Antibody Fv design against a SAR202 methyltransferase-related protein

The starting design was an antibody Fv whose heavy chain (HC) and light chain (LC) both rested on a loop-rich face of the target. That target was a methylated-DNA-[protein]-cysteine S-methyltransferase DNA binding domain-containing protein from a SAR202 cluster bacterium, possibly just one domain of it. All structures and binding outcomes here were predicted, not measured.

Target: MINCANKLPNTFEKIYAVVSSIPLGLVMTYSQVALYSGVTNPRLVGNALFKLNENNRNIPWQRVVNSRGRISDRSQEQMKNQKNLLESEGVCFDENDRIDLDIYGV

Starting Fv: VH: QVQLKESGPGLVAPSQSLSITCTVSGFSLTSSIVHWVRQPPGKGLEWLGIIAGEDVTDYDSALMSRLSISKDNSKSQVFLKMNSLQSTDTAMYYCASQFPIPGSLYIYWGQGTLVTVSA VL: DVLMTQTPLSLPVSLGDQASISCRSSQIPILSNANNLLEWYLQKPGQSPKLLIYKASKRFSGVPDRFSGSGSGTDFTLKISGVEAEDLGVYYCFQIFQDTRTFGGGTQLEIK

Computed backbone of the complex, before any changes:
């Protein structure tokens, strides 16, 4: 019997578990998520988050930012949505669209 | 200036429900986190729950079946409801705001409101 | 249920002494290495709690360097070198988890 449902890599499950652990009001960088997931390549974190809808996962993906404390480049709509979600959680962006990771980072 | 003020019923009978309103000023509820914390007389602090964003809430696991936190952003009010009160729910109840000033770790607390659960 | 056990409950000191307060969590975060979201607060009589230490070891702005925090995982310590009168009060640890937060039971720092 061929199963057509999405098959979730063990690596993606580890990434999703770490992202799900980020508390409200805080963020992690892609490198931090990779580190805590036991993953050596932060690009896998980005891939896992890109595939959240395909993998039927609803986790706080908005709480993952790049090492500069910025939202990663993507569609303007997606970037605006992530920023709005983070701001509603009390996370502040400075005039350069950067998050102070000393305050808001895990 | 950031201010929070709790308003509650004072005296409540056992088995009834508690409703407390936290009225805030000097910041927007749409971009901050509000905590509820209580302190029984002569005892330590107990975290009850938080609310932020589009009514995203988290609750203390031991109390979550009895707690509800909600807010009205347009009225600058946060609400705590607790059901099935017992004498052990007697405490000073506080609301506290996290991140009302962007980039600051300083937490602003209300003065508290005493709720006594007694027949 | 997450419990934060603080010891001692009461810590009598003389001014100038070193004080050490312990905080232990009953649970480990979902991932054992995501564990430094521990804060220390001081509550003086009639006042709201004030943040001293965040992320287990980082001093909040304006907190004197005689306060130091350490620990990870389930075990955390606050040390006060050279206790001053202004340091007296009740100390609380506060652990942040994914969907809950928990205060320790408190430690009363008082004069012998």
């Amino acid at each position: 019997m061929i199963n057509c449902a999405n098959k979730l890599p063990n690596t993606f499950e580890k990434i999703y578990a770490v992202v799900s652990s980020i508390p409200l009001g805080l963020v992690m960088t892609y490198s931090q998520v990779a580190l805590y997931s036991g993953v050596t390549n932060p690009r896998l974190v980005g891939n896992a988050l890109f595939k959240l809808n395909e993998n039927n996962r609803n986790i706080p993906w908005q709480r993952v930012v790049n090492s500069r404390g910025r939202i990663s480049d993507r569609s303007q709509e997606q970037m605006k949505n992530q920023k709005n979600l983070l701001e509603s959680e009390g996370v502040c962006f400075d005039e350069n669209d950067r998050i102070d990771l000393d305050i808001y980072g895990v | 200036q950031v201010q929070l003020k709790e308003s509650g019923p004072g005296l409540v009978a056992p088995s009834q429900s508690l409703s407390i309103t936290c009225t805030v000023s000097g910041f927007s509820l749409t971009s901050s986190i509000v905590h509820w914390v209580r302190q029984p007389p002569g005892k330590g602090l107990e975290w009850l729950g938080i609310i932020a964003g589009e009514d995203v809430t988290d609750y203390d696991s031991a109390l979550m079946s009895r707690l509800s936190i909600s807010k009205d952003n347009s009225k600058s009010q946060v609400f705590l409801k607790m059901n099935s009160l017992q004498s052990t729910d007697t405490a000073m109840y506080y609301c506290a705001s996290q991140f009302p000033i962007p980039g600051s770790l300083y937490i602003y607390w209300g003065q508290g409101t005493l709720v006594t659960v007694s027949a | 249920d997450v419990l934060m056990t603080q010891t001692p409950l009461s810590l009598p000191v003389s001014l100038g002494d070193q004080a050490s307060i312990s905080c232990r969590s009953s649970q480990i975060p979902i991932l054992s290495n995501a564990n430094n979201l521990l804060e220390w607060y001081l509550q003086k009589p009639g006042q709201s709690p004030k943040l001293l230490i965040y992320k287990a070891s980082k001093r909040f702005s304006g907190v004197p360097d005689r306060f130091s925090g350490s620990g990870s995982g389930t075990d955390f310590t606050l040390k006060i070198s050279g206790v001053e009168a202004e340091d007296l009060g009740v100390y609380y640890c506060f652990q942040i988890f994914q969907d809950t937060r928990t205060f320790g039971g408190g430690t009363q720092l008082e004069i012998k």

Numbering is sequential along each chain, and residues not marked HC or LC belong to the target. The first two HC binding loops met Leu24, Ser88 and Glu89, while the third lay along Gly90, Cys92, Ile103 and Tyr104. The LC covered Ser21, Pro23, Tyr36 and the target's C-terminal end.

The first step combined HC Ser31Arg and Leu105Tyr with LC Lys55Leu and Gln98Ser, and was predicted to weaken binding. HC Arg31 gained a salt bridge to Glu87, but LC Leu55 could not replace the lysine's hydrogen bonds to the backbone of Leu101, Asp102 and Gly105. That loss may have mattered, though the third HC loop also lost contact with Tyr104.

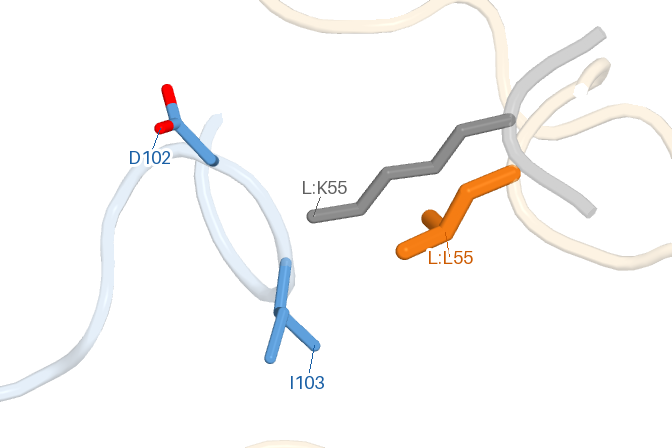
LC Lys55Leu near Asp102 and Ile103, with the earlier binder overlaid on the new pose, the old side chain gray, the new one orange and target residues blue. Each close-up shows one of several predicted models, with close polar atoms joined by dashes; a bond that most other predictions lack is treated as absent in the text.

HC Phe99Leu and Gly103Leu with LC Leu37Phe were predicted to weaken binding greatly. The variant could not be placed reliably, so the cause was unclear. LC Leu37 had nestled against Pro23, Leu26 and Val106, where a rigid ring may not fit.

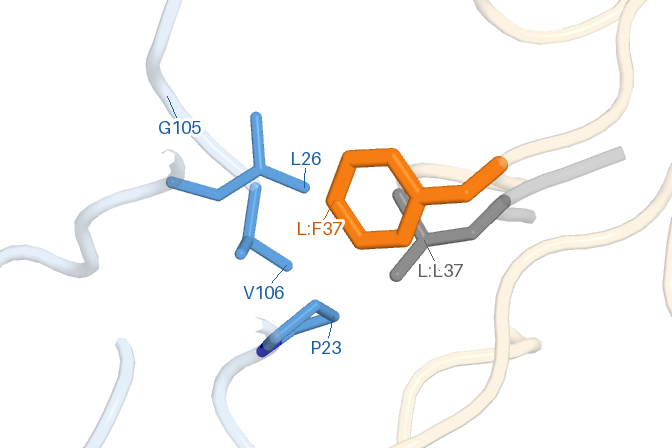
LC Leu37Phe with Pro23, Leu26 and Val106.

LC Gln98Gly alone was predicted to strengthen binding, and this variant became the current lead. The glutamine had leaned on Ser21, whereas glycine only brushed Ser21 and Pro23, and LC Leu31 traded Val18 for Met28. Removing the side chain perhaps let the LC settle more comfortably.

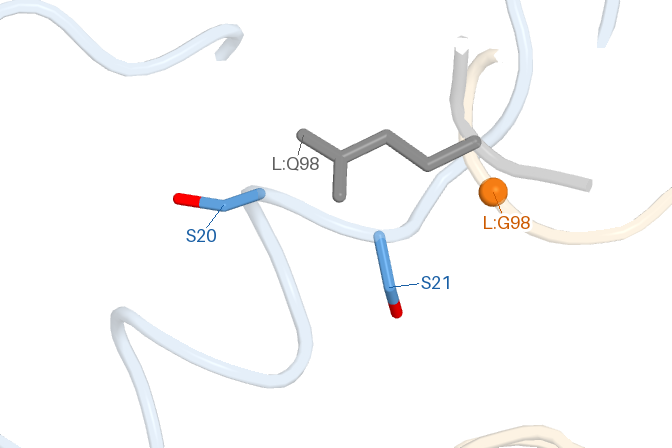
LC Gln98Gly beside Ser20 and Ser21.

Next came HC Thr30Met and Gly53Val with LC Ala34Trp and Gly98Tyr, which were predicted to weaken binding sharply. LC Trp34 reached Ser21, Met28 and Val106, but the backbone hydrogen bonds from LC Ala34 to Tyr36 and from HC Gly53 to Ser88 disappeared. The Fv sat differently, possibly displaced by the added bulk.

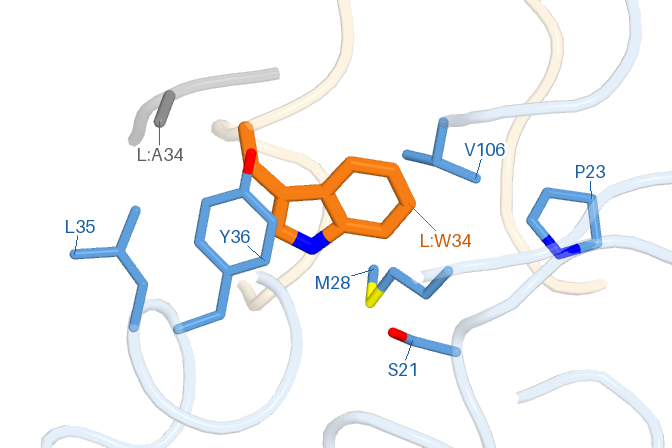
LC Ala34Trp among Ser21, Met28, Tyr36 and Val106.

With HC Gly53Arg, Phe99Asp and Leu105Gly plus LC Tyr54Glu, binding was predicted to weaken severely. No dependable complex emerged. The set removed nonpolar side chains that had touched Tyr104 and Ile103, and put an acid where LC Tyr54 had hydrogen-bonded to the acidic Asp102, any of which could have hurt.

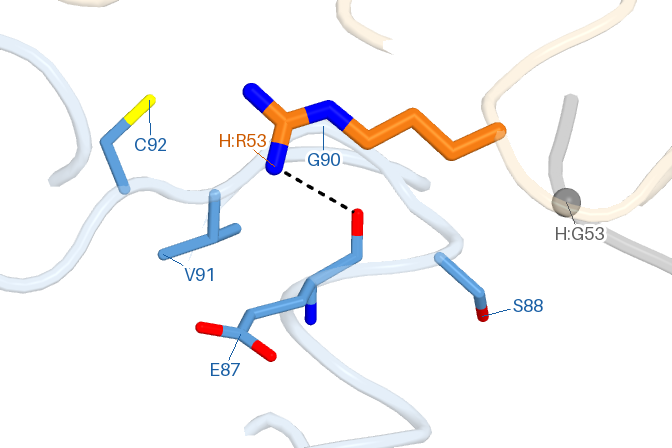
HC Gly53Arg near Glu87, Ser88 and Gly90.

On its own, HC Pro100Ala was predicted to weaken binding. The proline had made no lasting contact, and the alanine met Tyr104, but HC Phe99 left Gly90 and Tyr104 and HC Gly103 lost its hydrogen bond to Tyr104. Proline restricts the backbone, so its value probably lay in shaping the loop.

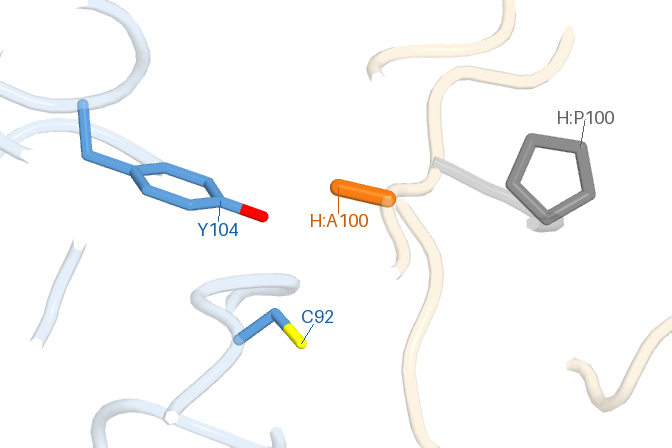
HC Pro100Ala near Cys92 and Tyr104, with the earlier binder overlaid on the new pose.

A step joining HC Phe99Leu and Pro102Gly to LC Leu31Pro was predicted to weaken binding. Both HC positions fell away from the target, including the contact of HC Pro102 with Cys92. LC Pro31 merely grazed Tyr36, where leucine had also covered Ser21 and Met28. Reduced nonpolar contact on both chains was a plausible cause.

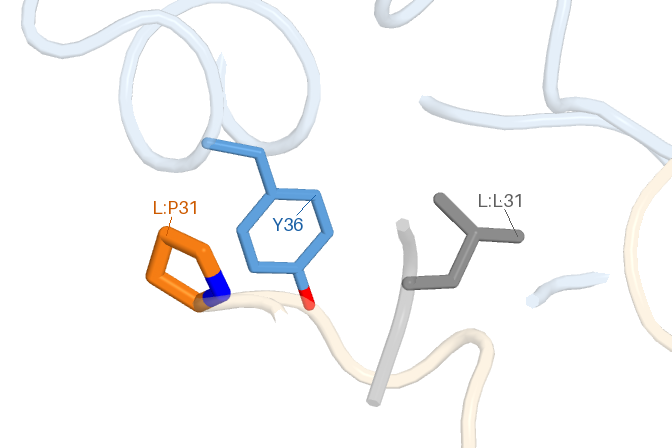
LC Leu31Pro beside Tyr36, with the earlier binder overlaid on the new pose.

HC Ile33Leu and Glu54Asn, together with LC Leu31Phe, were predicted to strengthen binding, and all three entered the current lead. HC Leu33 stayed against Leu24 and Glu89, while HC Asn54 hydrogen-bonded to Ser88, which the glutamate had not engaged. LC Phe31 added Val106 to Ser21, Met28 and Tyr36, a largely nonpolar patch suited to an aromatic ring. Credit could not be divided among them. HC Pro100 now lay on Gly90 and Cys92, and the Tyr104 contacts of HC Phe99 and Gly103 vanished, suggesting that those were dispensable.

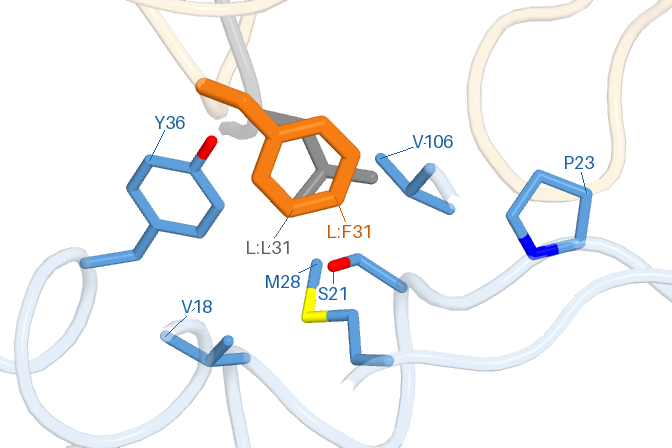
LC Leu31Phe among Ser21, Met28, Tyr36 and Val106.

For HC Gly53Asn and Ser104Gly with LC Phe31Gln, the prediction was much weaker binding. HC Asn53 hydrogen-bonded to the Glu87 backbone, and the backbone of HC Gly104 to Tyr104. However, the polar LC Gln31 abandoned the patch the ring had covered, and HC Gly53's backbone bond to Ser88 was gone. The new bonds apparently could not compensate.

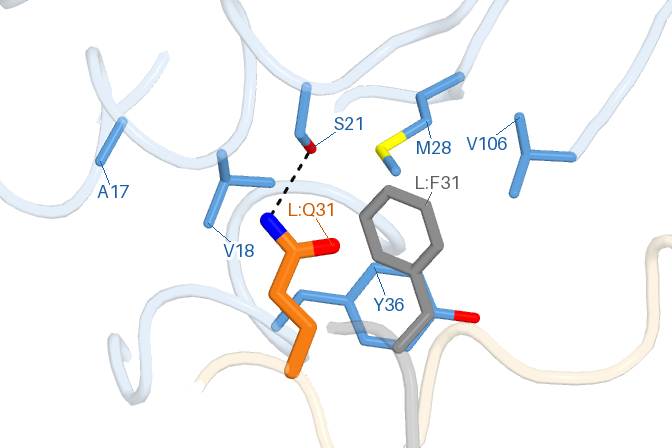
LC Phe31Gln near Ser21, Met28, Tyr36 and Val106.

HC Ser31Gly with LC Gly98Ala and Arg101Gly was predicted to weaken binding. The first two positions remained in only light contact, while LC Arg101's hydrogen bond to the Leu24 backbone was lost. That seemed the likeliest cost, despite a new salt bridge between LC Asp99 and Arg63.

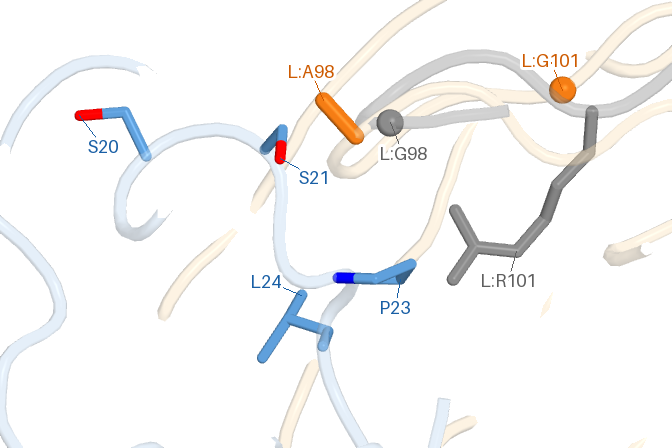
LC Gly98Ala and Arg101Gly near Ser21, Pro23 and Leu24.

Combining HC Ala52Ile with LC Ile30Leu and Leu37Phe was predicted to weaken binding drastically. As with the earlier variant carrying LC Phe37, no trustworthy placement was found. HC Ala52 had sat directly against Leu24, so crowding was possible on either chain.

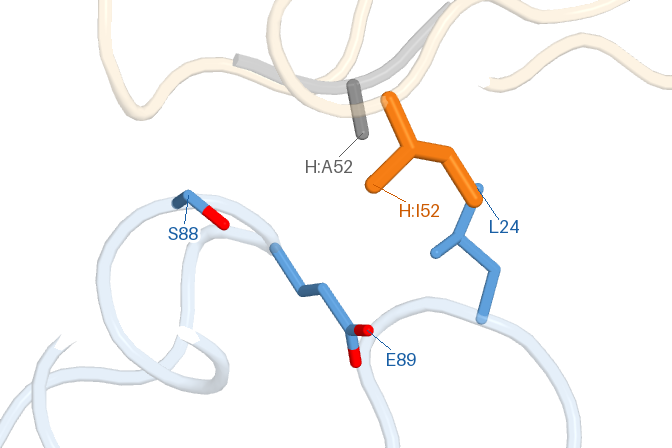
HC Ala52Ile near Leu24, Ser88 and Glu89, with the variant overlaid on the earlier pose.

The step with HC Ser31His and Gly103Ile and LC Ile96Leu and Arg101Met was predicted to weaken binding substantially. HC His31 reached Glu87 and LC Leu96 kept Pro23, but LC Met101 could not supply arginine's hydrogen bond to Leu24. The Fv moved, taking HC Ala52 off Leu24 and HC Pro100 off Gly90 and Cys92, which probably outweighed its new contacts.

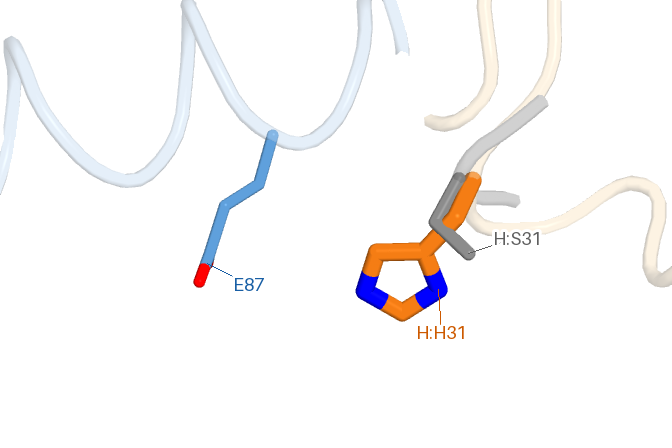
HC Ser31His beside Glu87.

Binding was predicted to weaken steeply with HC Ala52Tyr, Gly53Asp and Gly103Leu plus LC Ile96Val. The binding position was too uncertain to read contacts from. Three small HC residues had grown at once, and HC Asp53 may also have been repelled by nearby Glu87 and Glu89.

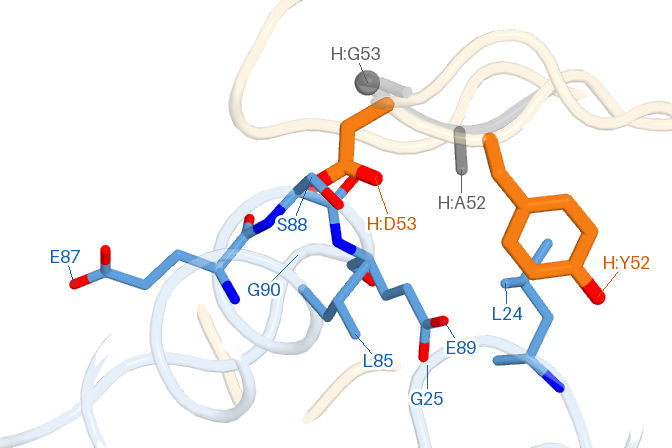
HC Ala52Tyr and Gly53Asp near Leu24, Glu87, Ser88 and Glu89, with the variant overlaid on the earlier pose.

HC Asn54Gln alongside LC Ile30Pro, Phe31Leu and Ala34Gly was predicted to weaken binding. The longer HC Gln54 still touched Ser88 but no longer hydrogen-bonded to it. LC Leu31 only skimmed Val18 and Ser21, LC Gly34 loosened from Tyr36, and LC Pro30 made no stable contact. Together these suggested a poorer fit on both chains.

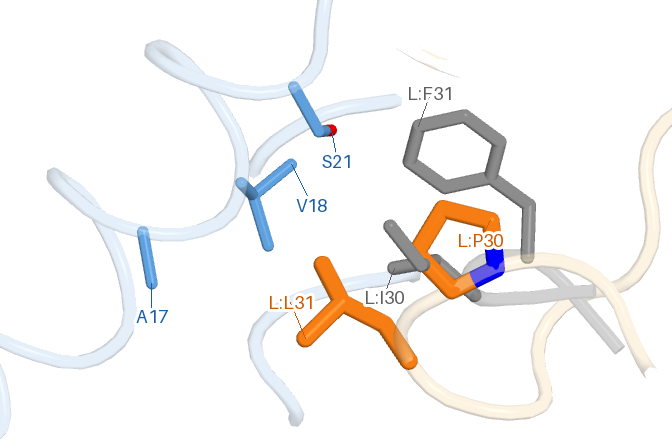
LC Phe31Leu and Ile30Pro near Val18 and Ser21, with the earlier binder overlaid on the new pose.

Pairing HC Ala52Leu and Pro100Glu with LC Phe31Tyr and Gly98Leu was predicted to weaken binding heavily. Without a credible complex, the tyrosine's effect could not be judged. Enlarging HC Ala52 and LC Gly98 and removing the proline all echoed earlier unfavorable steps.

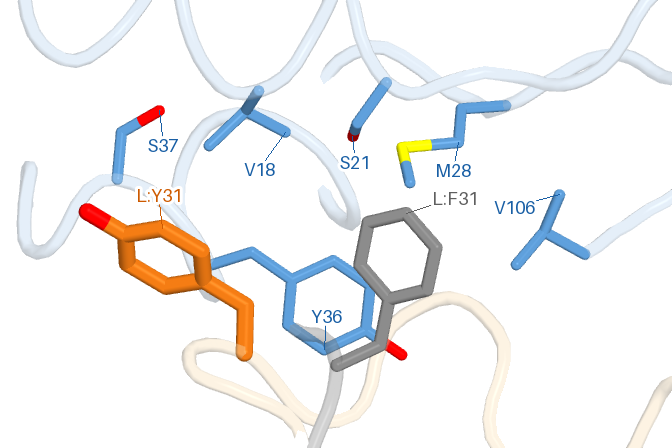
LC Phe31Tyr near Met28, Tyr36 and Val106, with the variant overlaid on the earlier pose.

HC Asp58Glu, Ser104Gln and Leu105Arg with LC Ile30Pro were predicted to strengthen binding, and all four were kept. The longer HC Glu58 reached Leu24 more fully, and LC Pro30 settled against Ser21. HC Arg105 retained Ile103 but lost Tyr104, while HC Gln104 stayed peripheral. The closer contacts may have helped, but no mutation was isolated, and LC Pro30 had also appeared in a less favorable combination.

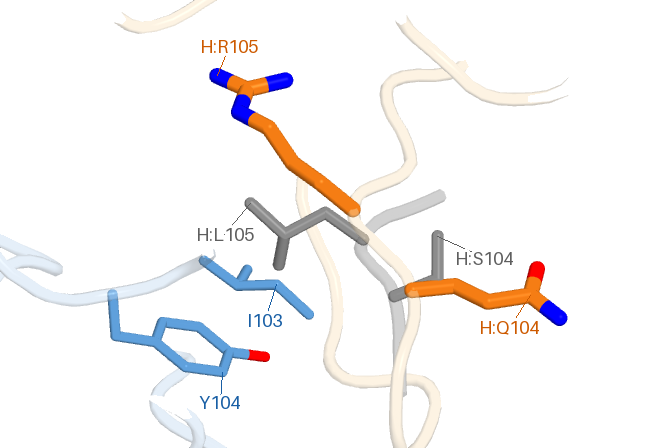
HC Leu105Arg and Ser104Gln beside Ile103 and Tyr104.

That variant was the best overall, with a confidently modelled interface and far stronger predicted binding than the start. It carried HC Ile33Leu, Glu54Asn, Asp58Glu, Ser104Gln and Leu105Arg, and LC Ile30Pro, Leu31Phe and Gln98Gly.

Final Fv: VH: QVQLKESGPGLVAPSQSLSITCTVSGFSLTSSLVHWVRQPPGKGLEWLGIIAGNDVTEYDSALMSRLSISKDNSKSQVFLKMNSLQSTDTAMYYCASQFPIPGQRYIYWGQGTLVTVSA VL: DVLMTQTPLSLPVSLGDQASISCRSSQIPPFSNANNLLEWYLQKPGQSPKLLIYKASKRFSGVPDRFSGSGSGTDFTLKISGVEAEDLGVYYCFQIFGDTRTFGGGTQLEIK

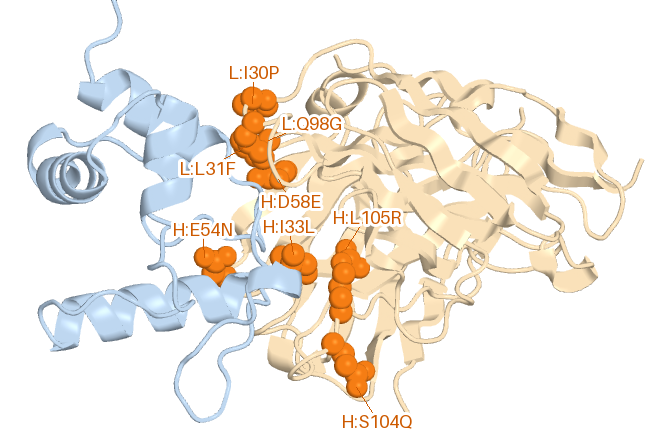
The final complex, with the target pale blue, the binder pale orange and side chains that differ from the start as orange spheres.

The predictions favored close nonpolar cover of the target's loops. Leu24 was surrounded by HC Leu33, Ile50, Ala52 and Glu58, and Cys92 met HC Pro100 and Pro102. Phenylalanine suited LC 31, against Met28, Tyr36 and Val106, while aliphatic LC Leu37 and Ile96 covered Pro23. The favored polar contacts were HC Gly53 and Asn54 with Ser88, and the long, basic LC Lys55 and Arg101 with the target's backbone.

The models argued for keeping HC 52, 53 and 103 and LC 98 small, and against phenylalanine at LC 37 or removing either basic anchor. Most of that evidence came from combined mutations, with only glycine at LC 98 and proline at HC 100 supported by single changes.